# A helical minibinder against a bacterial HEPN domain-containing protein

The starting design is a 94-residue minibinder whose first helix lies along helices of the target, a bacterial HEPN domain-containing protein.

Target sequence: MNRARDWLEQARHNLRHAQGSLGLGDYAWACFAAQQAAEAALKGLHLARGQVAWGHSILDLLADLPEDVDVPEDLVEAAKVLDKYYIPTRYPDAHPAGPAARHYTRLEAEEALDLAQKILAFVEEKL

Starting binder: GREELEAYIKSSEEFLAYLQRFVEDLKAEVAVFKVKAELYKSGAEEPDNSTGGLSAEQVIAKNKALIADTKKAVPGMKALIAELKAKVEKLKAQ

Backbone model:
């Protein structure tokens, strides 16, 4: 089995989960799953380029790509935004009264999905 | 509708499985770098740049923090899935 392809399939699945979360108003889960989609996609790209991906920051994963992979500046900015959604305080257990949805907006979740889709499209282009 | 909830349950179960596999992969990385730390100390192996300049101890510490953080999401995902399944069962009874 192509391990890079497995990671890309996982990225698409994580993005579908983020889309479902957005549709049901689970904005914290949407943001988290969107970040995880971008992470999985970039790990697949690293593996396709003969690297074992290390780390979980989208920014670091972009920066660690081989020099022959041209990373547009707008993706670097997207990575900085997505990295906000991996912070542990976004997990439901970090909120005293229940699901984290009340601490995140629809606008934030929509942005996270859009940016994760851009990372996924970039990875698909470079594979 | 019920179909949308059932699809969300399925994706939530798959995402939970992903998180649990992610934790196991991080644990495997910790085990690898514990061995590498001993090899580096003895001089039997030299560090490479695969970690972006982090020492073996830094990789271990970072991965342990990520394991703890990811594990915090697991109970929340399980509770969400249980709540969604209960909601679907109520709709089936109507």
């Amino acid at each position: 089995m192509n391990r890079a392809r497995d990671w890309l399939e996982q990225a698409r699945h994580n993005l579908r989960h983020a889309q479902g979360s957005l549709g049901l108003g689970d904005y914290a889960w949407a943001c988290f799953a969107a970040q995880q989609a971008a992470e999985a996609a970039l790990k697949g790209l690293h593996l396709a380029r003969g690297q074992v991906a290390w780390g979980h920051s989208i920014l670091d994963l972009l920066a660690d790509l081989p020099e022959d992979v041209d990373v547009p500046e707008d993706l670097v900015e997207a990575a900085k935004v997505l990295d906000k959604y991996y912070i542990p305080t976004r997990y439901p257990d970090a909120h005293p009264a229940g699901p984290a949805a009340r601490h995140y907006t629809r606008l934030e979740a929509e942005e996270a999905l859009d940016l994760a889709q851009k990372i996924l499209a970039f990875v698909e282009e470079k594979l | 509708g019920r179909e949308e909830l059932e699809a969300y349950i399925k994706s939530s179960e798959e995402f939970l499985a992903y998180l649990q596999r992610f934790v196991e992969d991080l644990k495997a990385e910790v085990a690898v770098f514990k061995v590498k730390a001993e090899l580096y100390k003895s001089g039997a192996e030299e560090p490479d740049n695969s970690t972006g300049g982090l020492s073996a101890e830094q990789v271990i510490a970072k991965n342990k923090a990520l394991i703890a953080d990811t594990k915090k999401a697991v109970p929340g995902m399980k509770a969400l899935i249980a709540e969604l399944k209960a909601k679907v069962e109520k709709l089936k009874a109507q």

On binder helix 1, Y8, F15 and Y18 cover a strip running from target L24 through H17 to Q10 and Q36, while binder F22 and L26 reach target loop residue H56. Helix 2 meets target W29, Y86 and Y91.

All structures and binding outcomes here are computed, and none has been measured. Each mutant carries one or more replacements in the binder and is compared with the reference, the best design so far.

## The middle of helix 1 and position 62

Say whether L26→F with K62→L hurts or helps binding.

Prediction: It hurts. Binder L26 rests against target H56, while K62, on helix 2, has no steady partner. The mutant cannot be placed on the target with confidence, and neither replacement can be singled out.

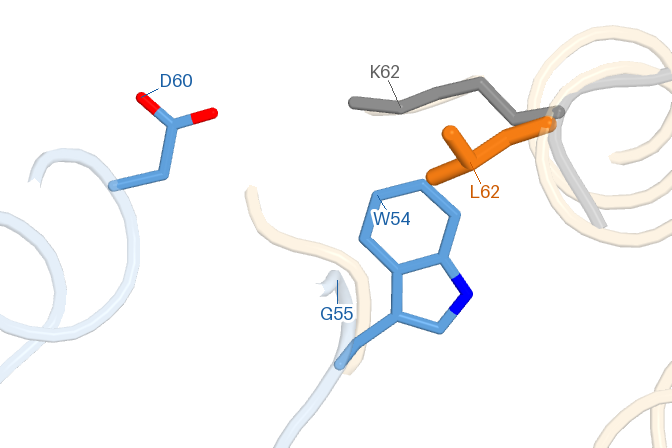
K62→L overlaid on the earlier pose near target W54, G55 and D60, with the old side chain gray, the new one orange and target residues blue. Here and below, any dashes link polar atoms that lie close in one sampled model; a bond that most other predictions lack is treated as absent in the text.

Is Y18→V a good idea or a bad one?

Prediction: A bad idea; binding drops. Binder Y18 lies against target Q10, N14 and Q36 and hydrogen-bonds to Q36. The mutant's position is uncertain, but valine probably lacks both the reach and the polar tip that this amide-lined patch suits.

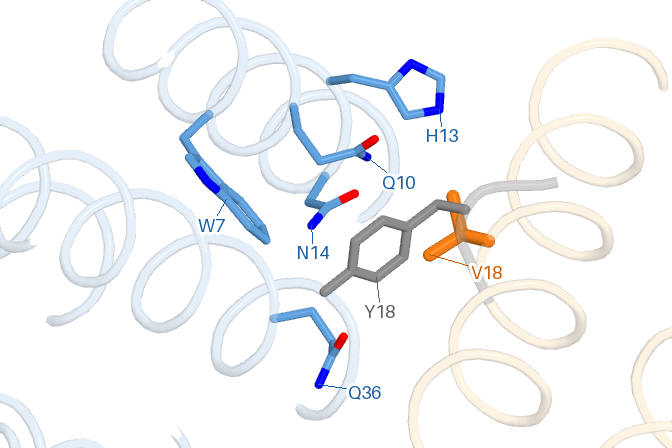
Y18→V with target W7, Q10, H13, N14 and Q36.

Does Y18→N with K62→F strengthen, weaken or preserve binding?

Prediction: It weakens it greatly, by this estimate, and no reliable arrangement emerges. Asparagine can hydrogen-bond but, like valine, may be too short to stand in for binder Y18. The replacement at 62 could also contribute.

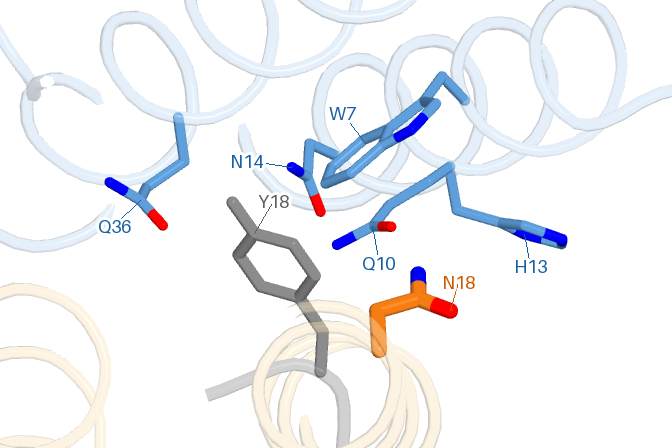
Y18→N with target W7, Q10, H13, N14 and Q36.

Does K62→E hurt or help?

Prediction: It helps. Neither side chain holds a steady contact with the target, so the contacts do not explain the gain. This mutant becomes the reference.

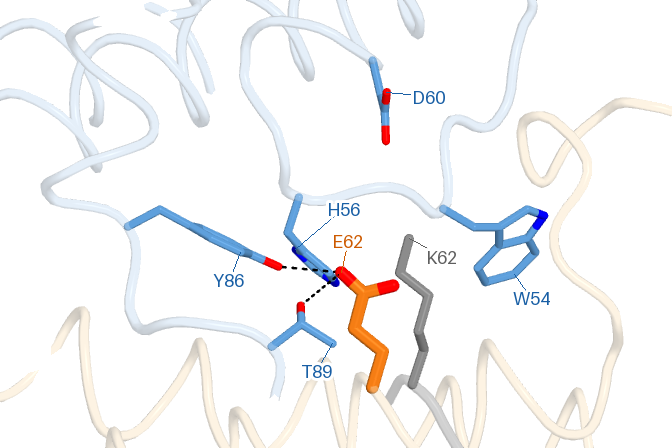
K62→E with target W54, H56, D60, Y86 and T89.

## Helix 2 and the length of helix 1

Is K90→E good or bad for binding?

Prediction: Neither, really; binding holds steady. Binder position 90, late in helix 2, has no lasting target contact with either charge. New contacts elsewhere, including binder L5 against target L24, bring no clear benefit. The reference stays.

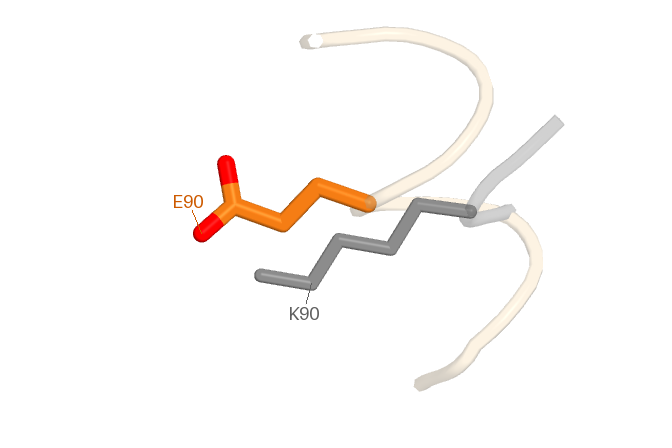
K90→E, with no target residue close enough to draw.

What is the best estimate for E29→I?

Prediction: Binding is preserved. Binder E29, on helix 1, leans on target W54 and hydrogen-bonds to target H56. Isoleucine keeps the tryptophan contact but cannot make that bond, and binder L26 also leaves H56. The bond therefore seems dispensable here. The replacement is not kept.

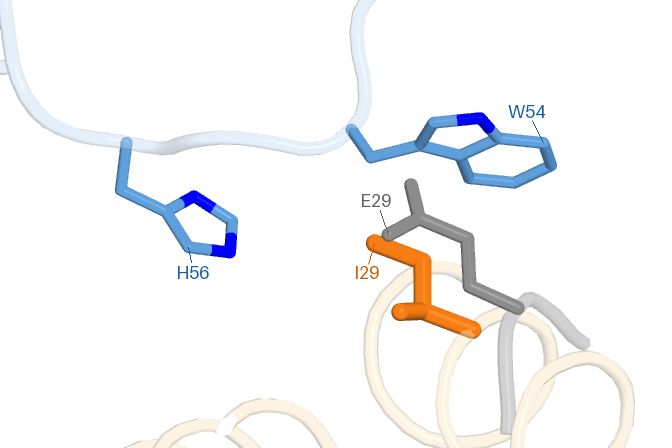
E29→I with target W54 and H56.

Say whether E29→F with F33→I hurts or helps.

Prediction: It hurts badly. Binder positions 29 and 33 sit a turn apart, both against target W54. Moving the aromatic ring from one to the other may spoil that fit, though the modelled complex is too uncertain to show how.

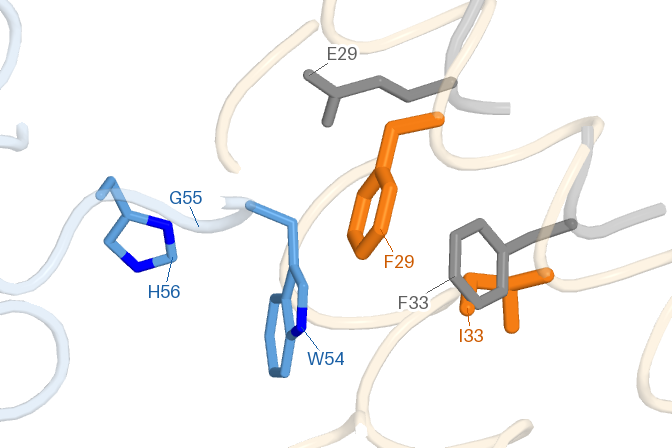
E29→F and F33→I with target W54, G55 and H56.

How about F15→L, D25→N and F33→L: good idea or bad?

Prediction: A very bad idea; binding falls sharply, with no dependable placement. Binder F15 nestles among target N14, H17, W29, F32, A33 and Q36, binder F33 meets target W54, and binder D25 only grazes target W7. Losing two broad rings is a plausible cause, since leucine offers less surface.

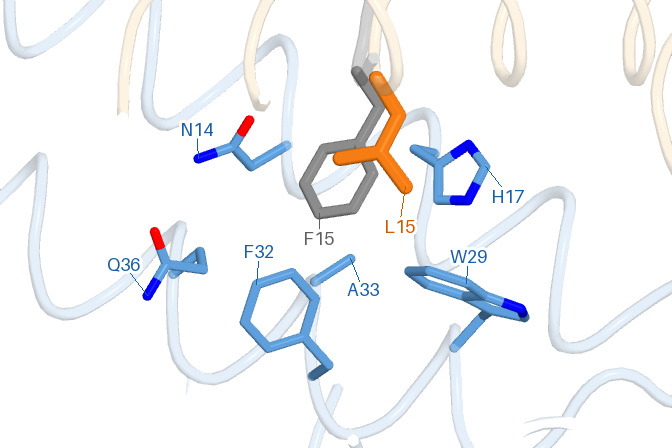
F15→L with target N14, H17, W29, F32, A33 and Q36.

## Where both helices meet the target

Do S11→T, F22→K and N63→L together strengthen, weaken or preserve binding?

Prediction: They strengthen it greatly, by this estimate. Binder F22 lies against target H56, whereas K22 forms a salt bridge with target E39 and a hydrogen bond to target Q36, despite the like charge of target K43 nearby. Binder T11 keeps serine's hydrogen bond to target H17 and adds contact with R16. On helix 2, position 63 trades a faint touch on target H56 for nonpolar contact with W54.

The binder also shifts, bringing its Y8 against target D26, so the credit cannot be divided. All three replacements enter the reference.

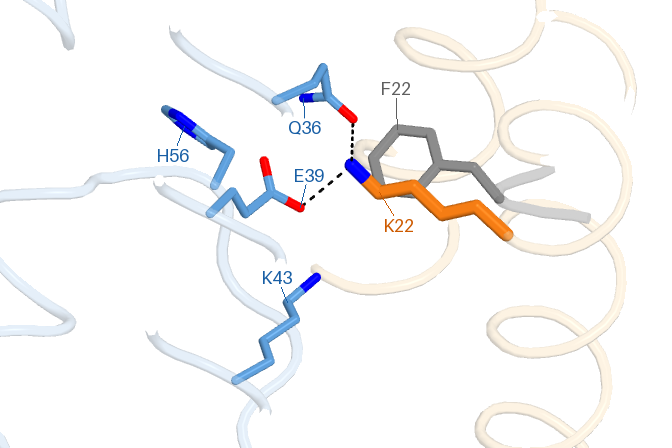
F22→K with target Q36, E39, K43 and H56.

Does E62→K with P75→A hurt or help?

Prediction: It helps. Neither helix 2 position touches the target steadily, before or after. Binder F15 regains target W29 and binder E29 regains target W54, while binder V59, L63 and L66 leave W54. Alanine suits a helix better than proline, which may matter, but the accompanying return to lysine prevents a firm assignment. Both carry forward.

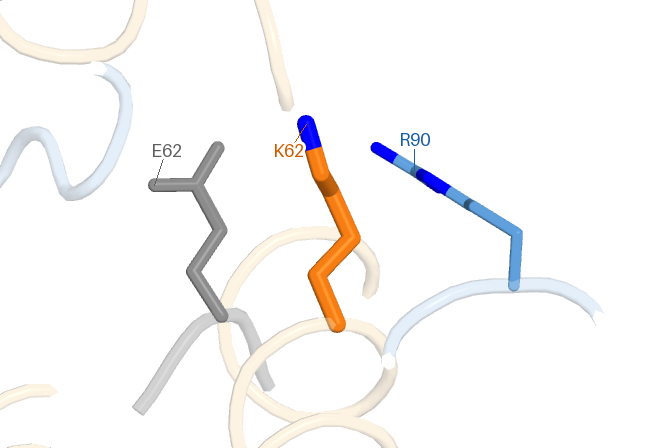
E62→K with target R90.

Is combining Y8→L, F15→Q and A73→W a good idea?

Prediction: No; binding drops steeply, and the model finds no convincing fit. Binder Y8 hydrogen-bonds to target S21 and D26, which leucine's side chain cannot do. Glutamine removes the well-surrounded ring at binder 15, and tryptophan may be too bulky where binder A73 meets target F32. Any of these could be responsible.

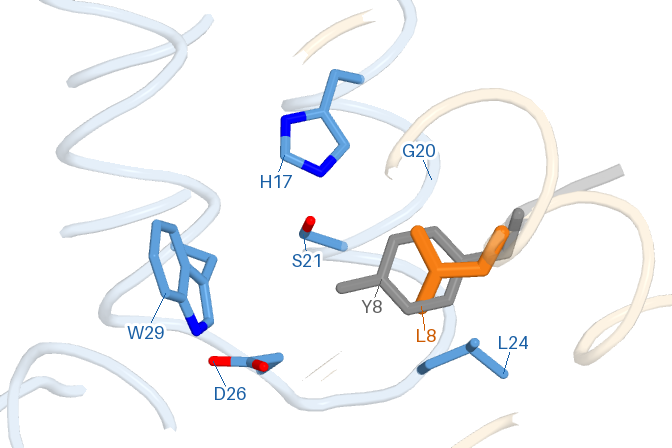
Y8→L with target H17, G20, S21, L24, D26 and W29.

What is the best estimate for R21→M with D69→S?

Prediction: Binding strengthens. Binder position 21 exchanges a hydrogen bond to target Q10 for contact with target W7, whose ring suits methionine's flexible, nonpolar chain. Position 69 leaves target T89 and makes a backbone hydrogen bond with target H95. Binder K72 also gains H95, and binder A73 gains target W29. Helix 2 may be seated better, though either replacement could drive the gain. This is the new reference.

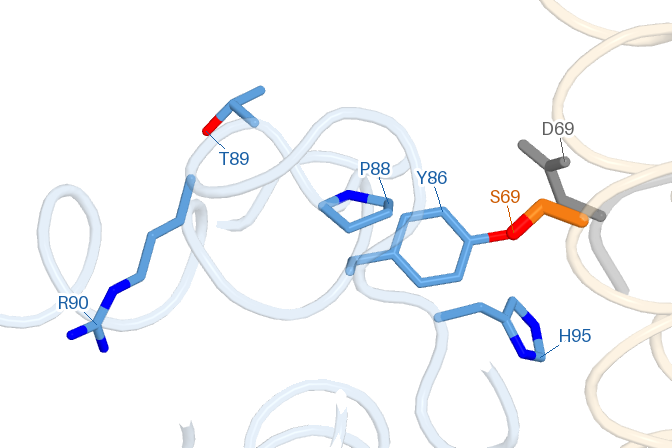
D69→S with target Y86, P88, T89, R90 and H95.

## The target-facing side of helix 1

Say whether E29→D with F33→Y hurts or helps.

Prediction: It hurts. The shorter aspartate at binder 29 loses target W54 and the hydrogen bond to target H56, which it now only brushes. Binder Y33 still meets W54. Since isoleucine was tolerated at 29, the lost tryptophan contact may matter more than the bond, but the added hydroxyl at 33 is not ruled out.

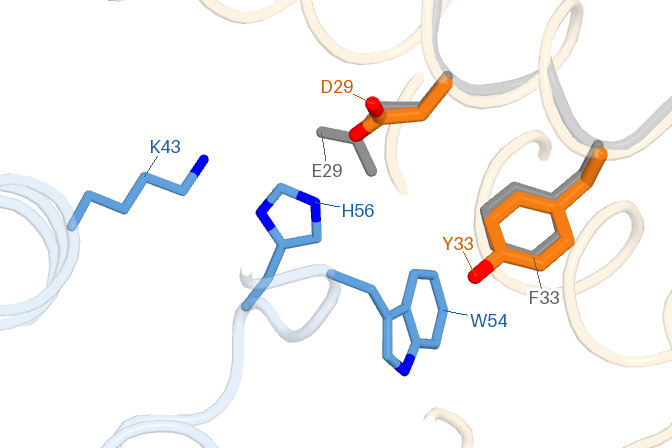
E29→D and F33→Y with target K43, W54 and H56.

K22→F with E29→K: good idea or bad?

Prediction: A very bad idea; affinity falls sharply. Phenylalanine at binder 22 returns to target H56, giving up the salt bridge with target E39. Lysine at binder 29 loses target W54 and H56 and sits near the positive target K43. Lost attraction and added repulsion probably combine.

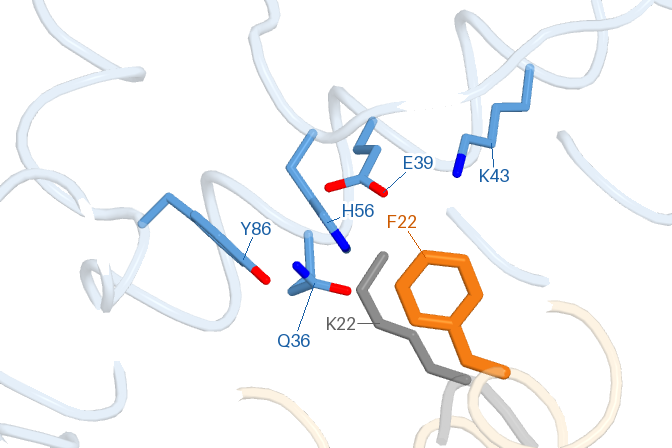
K22→F with target Q36, E39, K43, H56 and Y86.

Does Y8→I with E14→L strengthen, weaken or preserve binding?

Prediction: It weakens it, by this estimate. Binder I8 retains target G20 and L24 but loses H17 and the hydrogen bonds to S21 and D26. Binder L14 touches target H13 without glutamate's hydrogen bond. Binder S12 takes over bonding to target H17 from T11, but the mutant appears to give up more polar pairing than it gains.

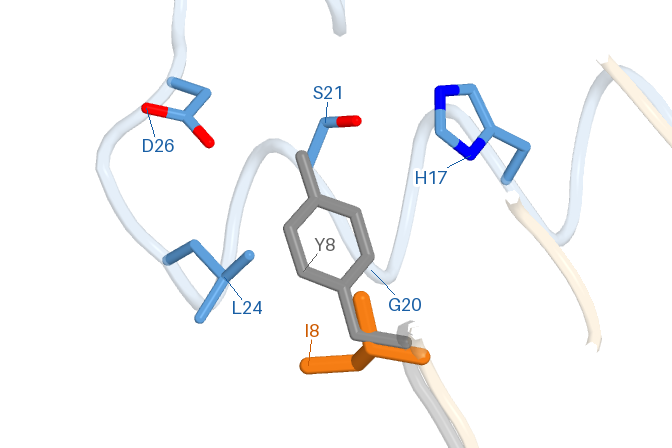
Y8→I with target H17, G20, S21, L24 and D26.

Do Y18→Q, M21→E and K72→L together hurt or help?

Prediction: They hurt badly. Binder Q18 touches target Q10 and hydrogen-bonds to N14, but no longer engages Q36. Binder E21 leaves target W7 and hardly reaches Q10, while binder L72 keeps target H95. The lost helix 1 contacts are the likelier cause, consistent with the earlier mutants lacking Y18.

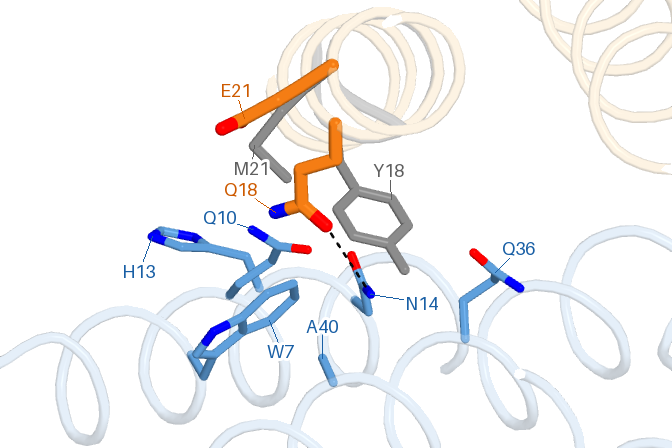
Y18→Q and M21→E with target W7, Q10, H13, N14, Q36 and A40.

Are E4→N, L19→M and L26→M a good combination?

Prediction: No; binding drops a long way. Binder N4 almost loses target L24, position 19 moves from target F32 to W29, and M26 stays on target H56. Elsewhere, binder E14 and E29 lose their hydrogen bonds to target H13 and H56. These modest replacements may together unsettle the whole helix.

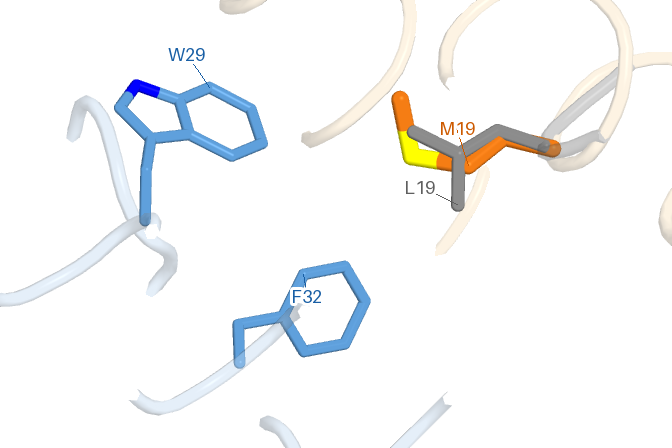
L19→M with target W29 and F32.

What is the best estimate for K22→I?

Prediction: Binding weakens. Binder K22 runs past target Q36 and Y86 and pairs with E39. The shorter, uncharged isoleucine only skims target Q36 and K43. This single replacement suggests that lysine's reach and salt bridge outweigh any repulsion from K43.

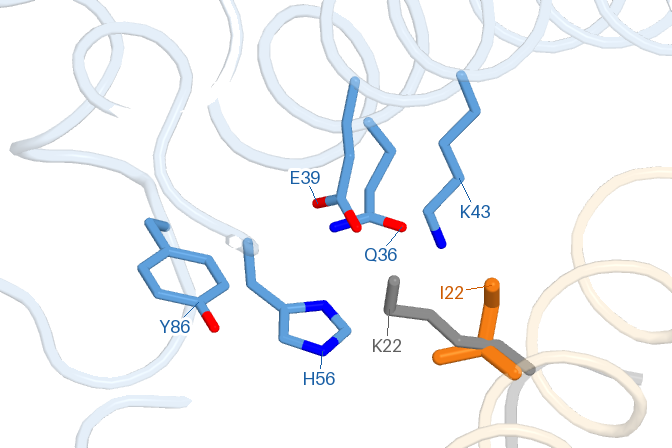
K22→I with target Q36, E39, K43, H56 and Y86.

Say whether Y8→W hurts or helps.

Prediction: It hurts. Binder W8 still covers target G20, S21, L24 and D26 and hydrogen-bonds to S21. It loses target H17 and the bond to D26, while binder S69 loses its backbone bond with target H95. A larger ring apparently cannot substitute for tyrosine's shape and hydroxyl.

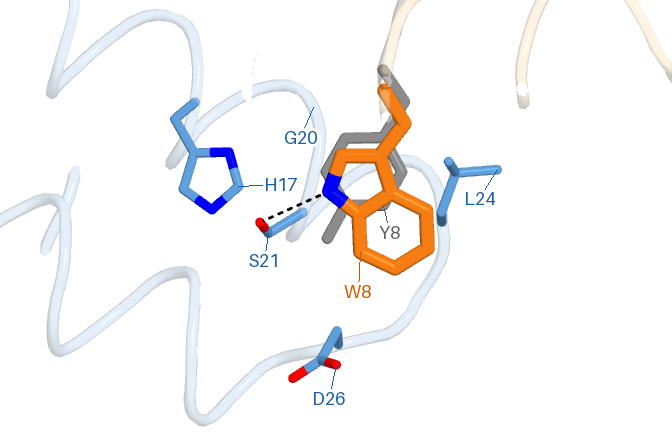
Y8→W with target H17, G20, S21, L24 and D26.

## The whole interface

The best design carries S11→T, R21→M, F22→K, N63→L, D69→S and P75→A, with position 62 back at lysine. It is predicted to bind far better than the start, and its interface is modelled with confidence.

Final binder: GREELEAYIKTSEEFLAYLQMKVEDLKAEVAVFKVKAELYKSGAEEPDNSTGGLSAEQVIAKLKALIASTKKAVAGMKALIAELKAKVEKLKAQ

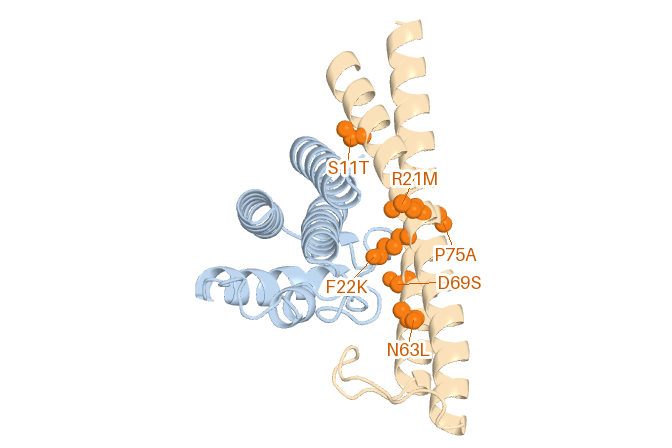
The final complex, with the target pale blue, the binder pale orange and side chains that differ from the start as orange spheres.

The predictions favor a helix 1 that matches ring surfaces with polar tips. Single replacements give the clearest support: tyrosine at binder 8 for target S21 and D26, tyrosine at 18 for target Q10, N14 and Q36, and lysine at 22 for target E39.

Evidence from combined replacements also favors phenylalanine at binder 15 beside target W29 and F32, threonine at 11 for target H17, methionine at 21 for target W7, and phenylalanine at 33 for target W54. Position 29 seems to need contact with that tryptophan, which glutamate and isoleucine both supply. On helix 2, the favored design has small residues at 69 and 73 near target H95 and alanine at 75.

The predictions argue against shortening binder Y18, exchanging Y8 for a larger or purely nonpolar side chain, and removing the charge at 22. More tentatively, they discourage losing the ring at 15, adding bulk at 73, or placing a positive charge at 29 beside target K43.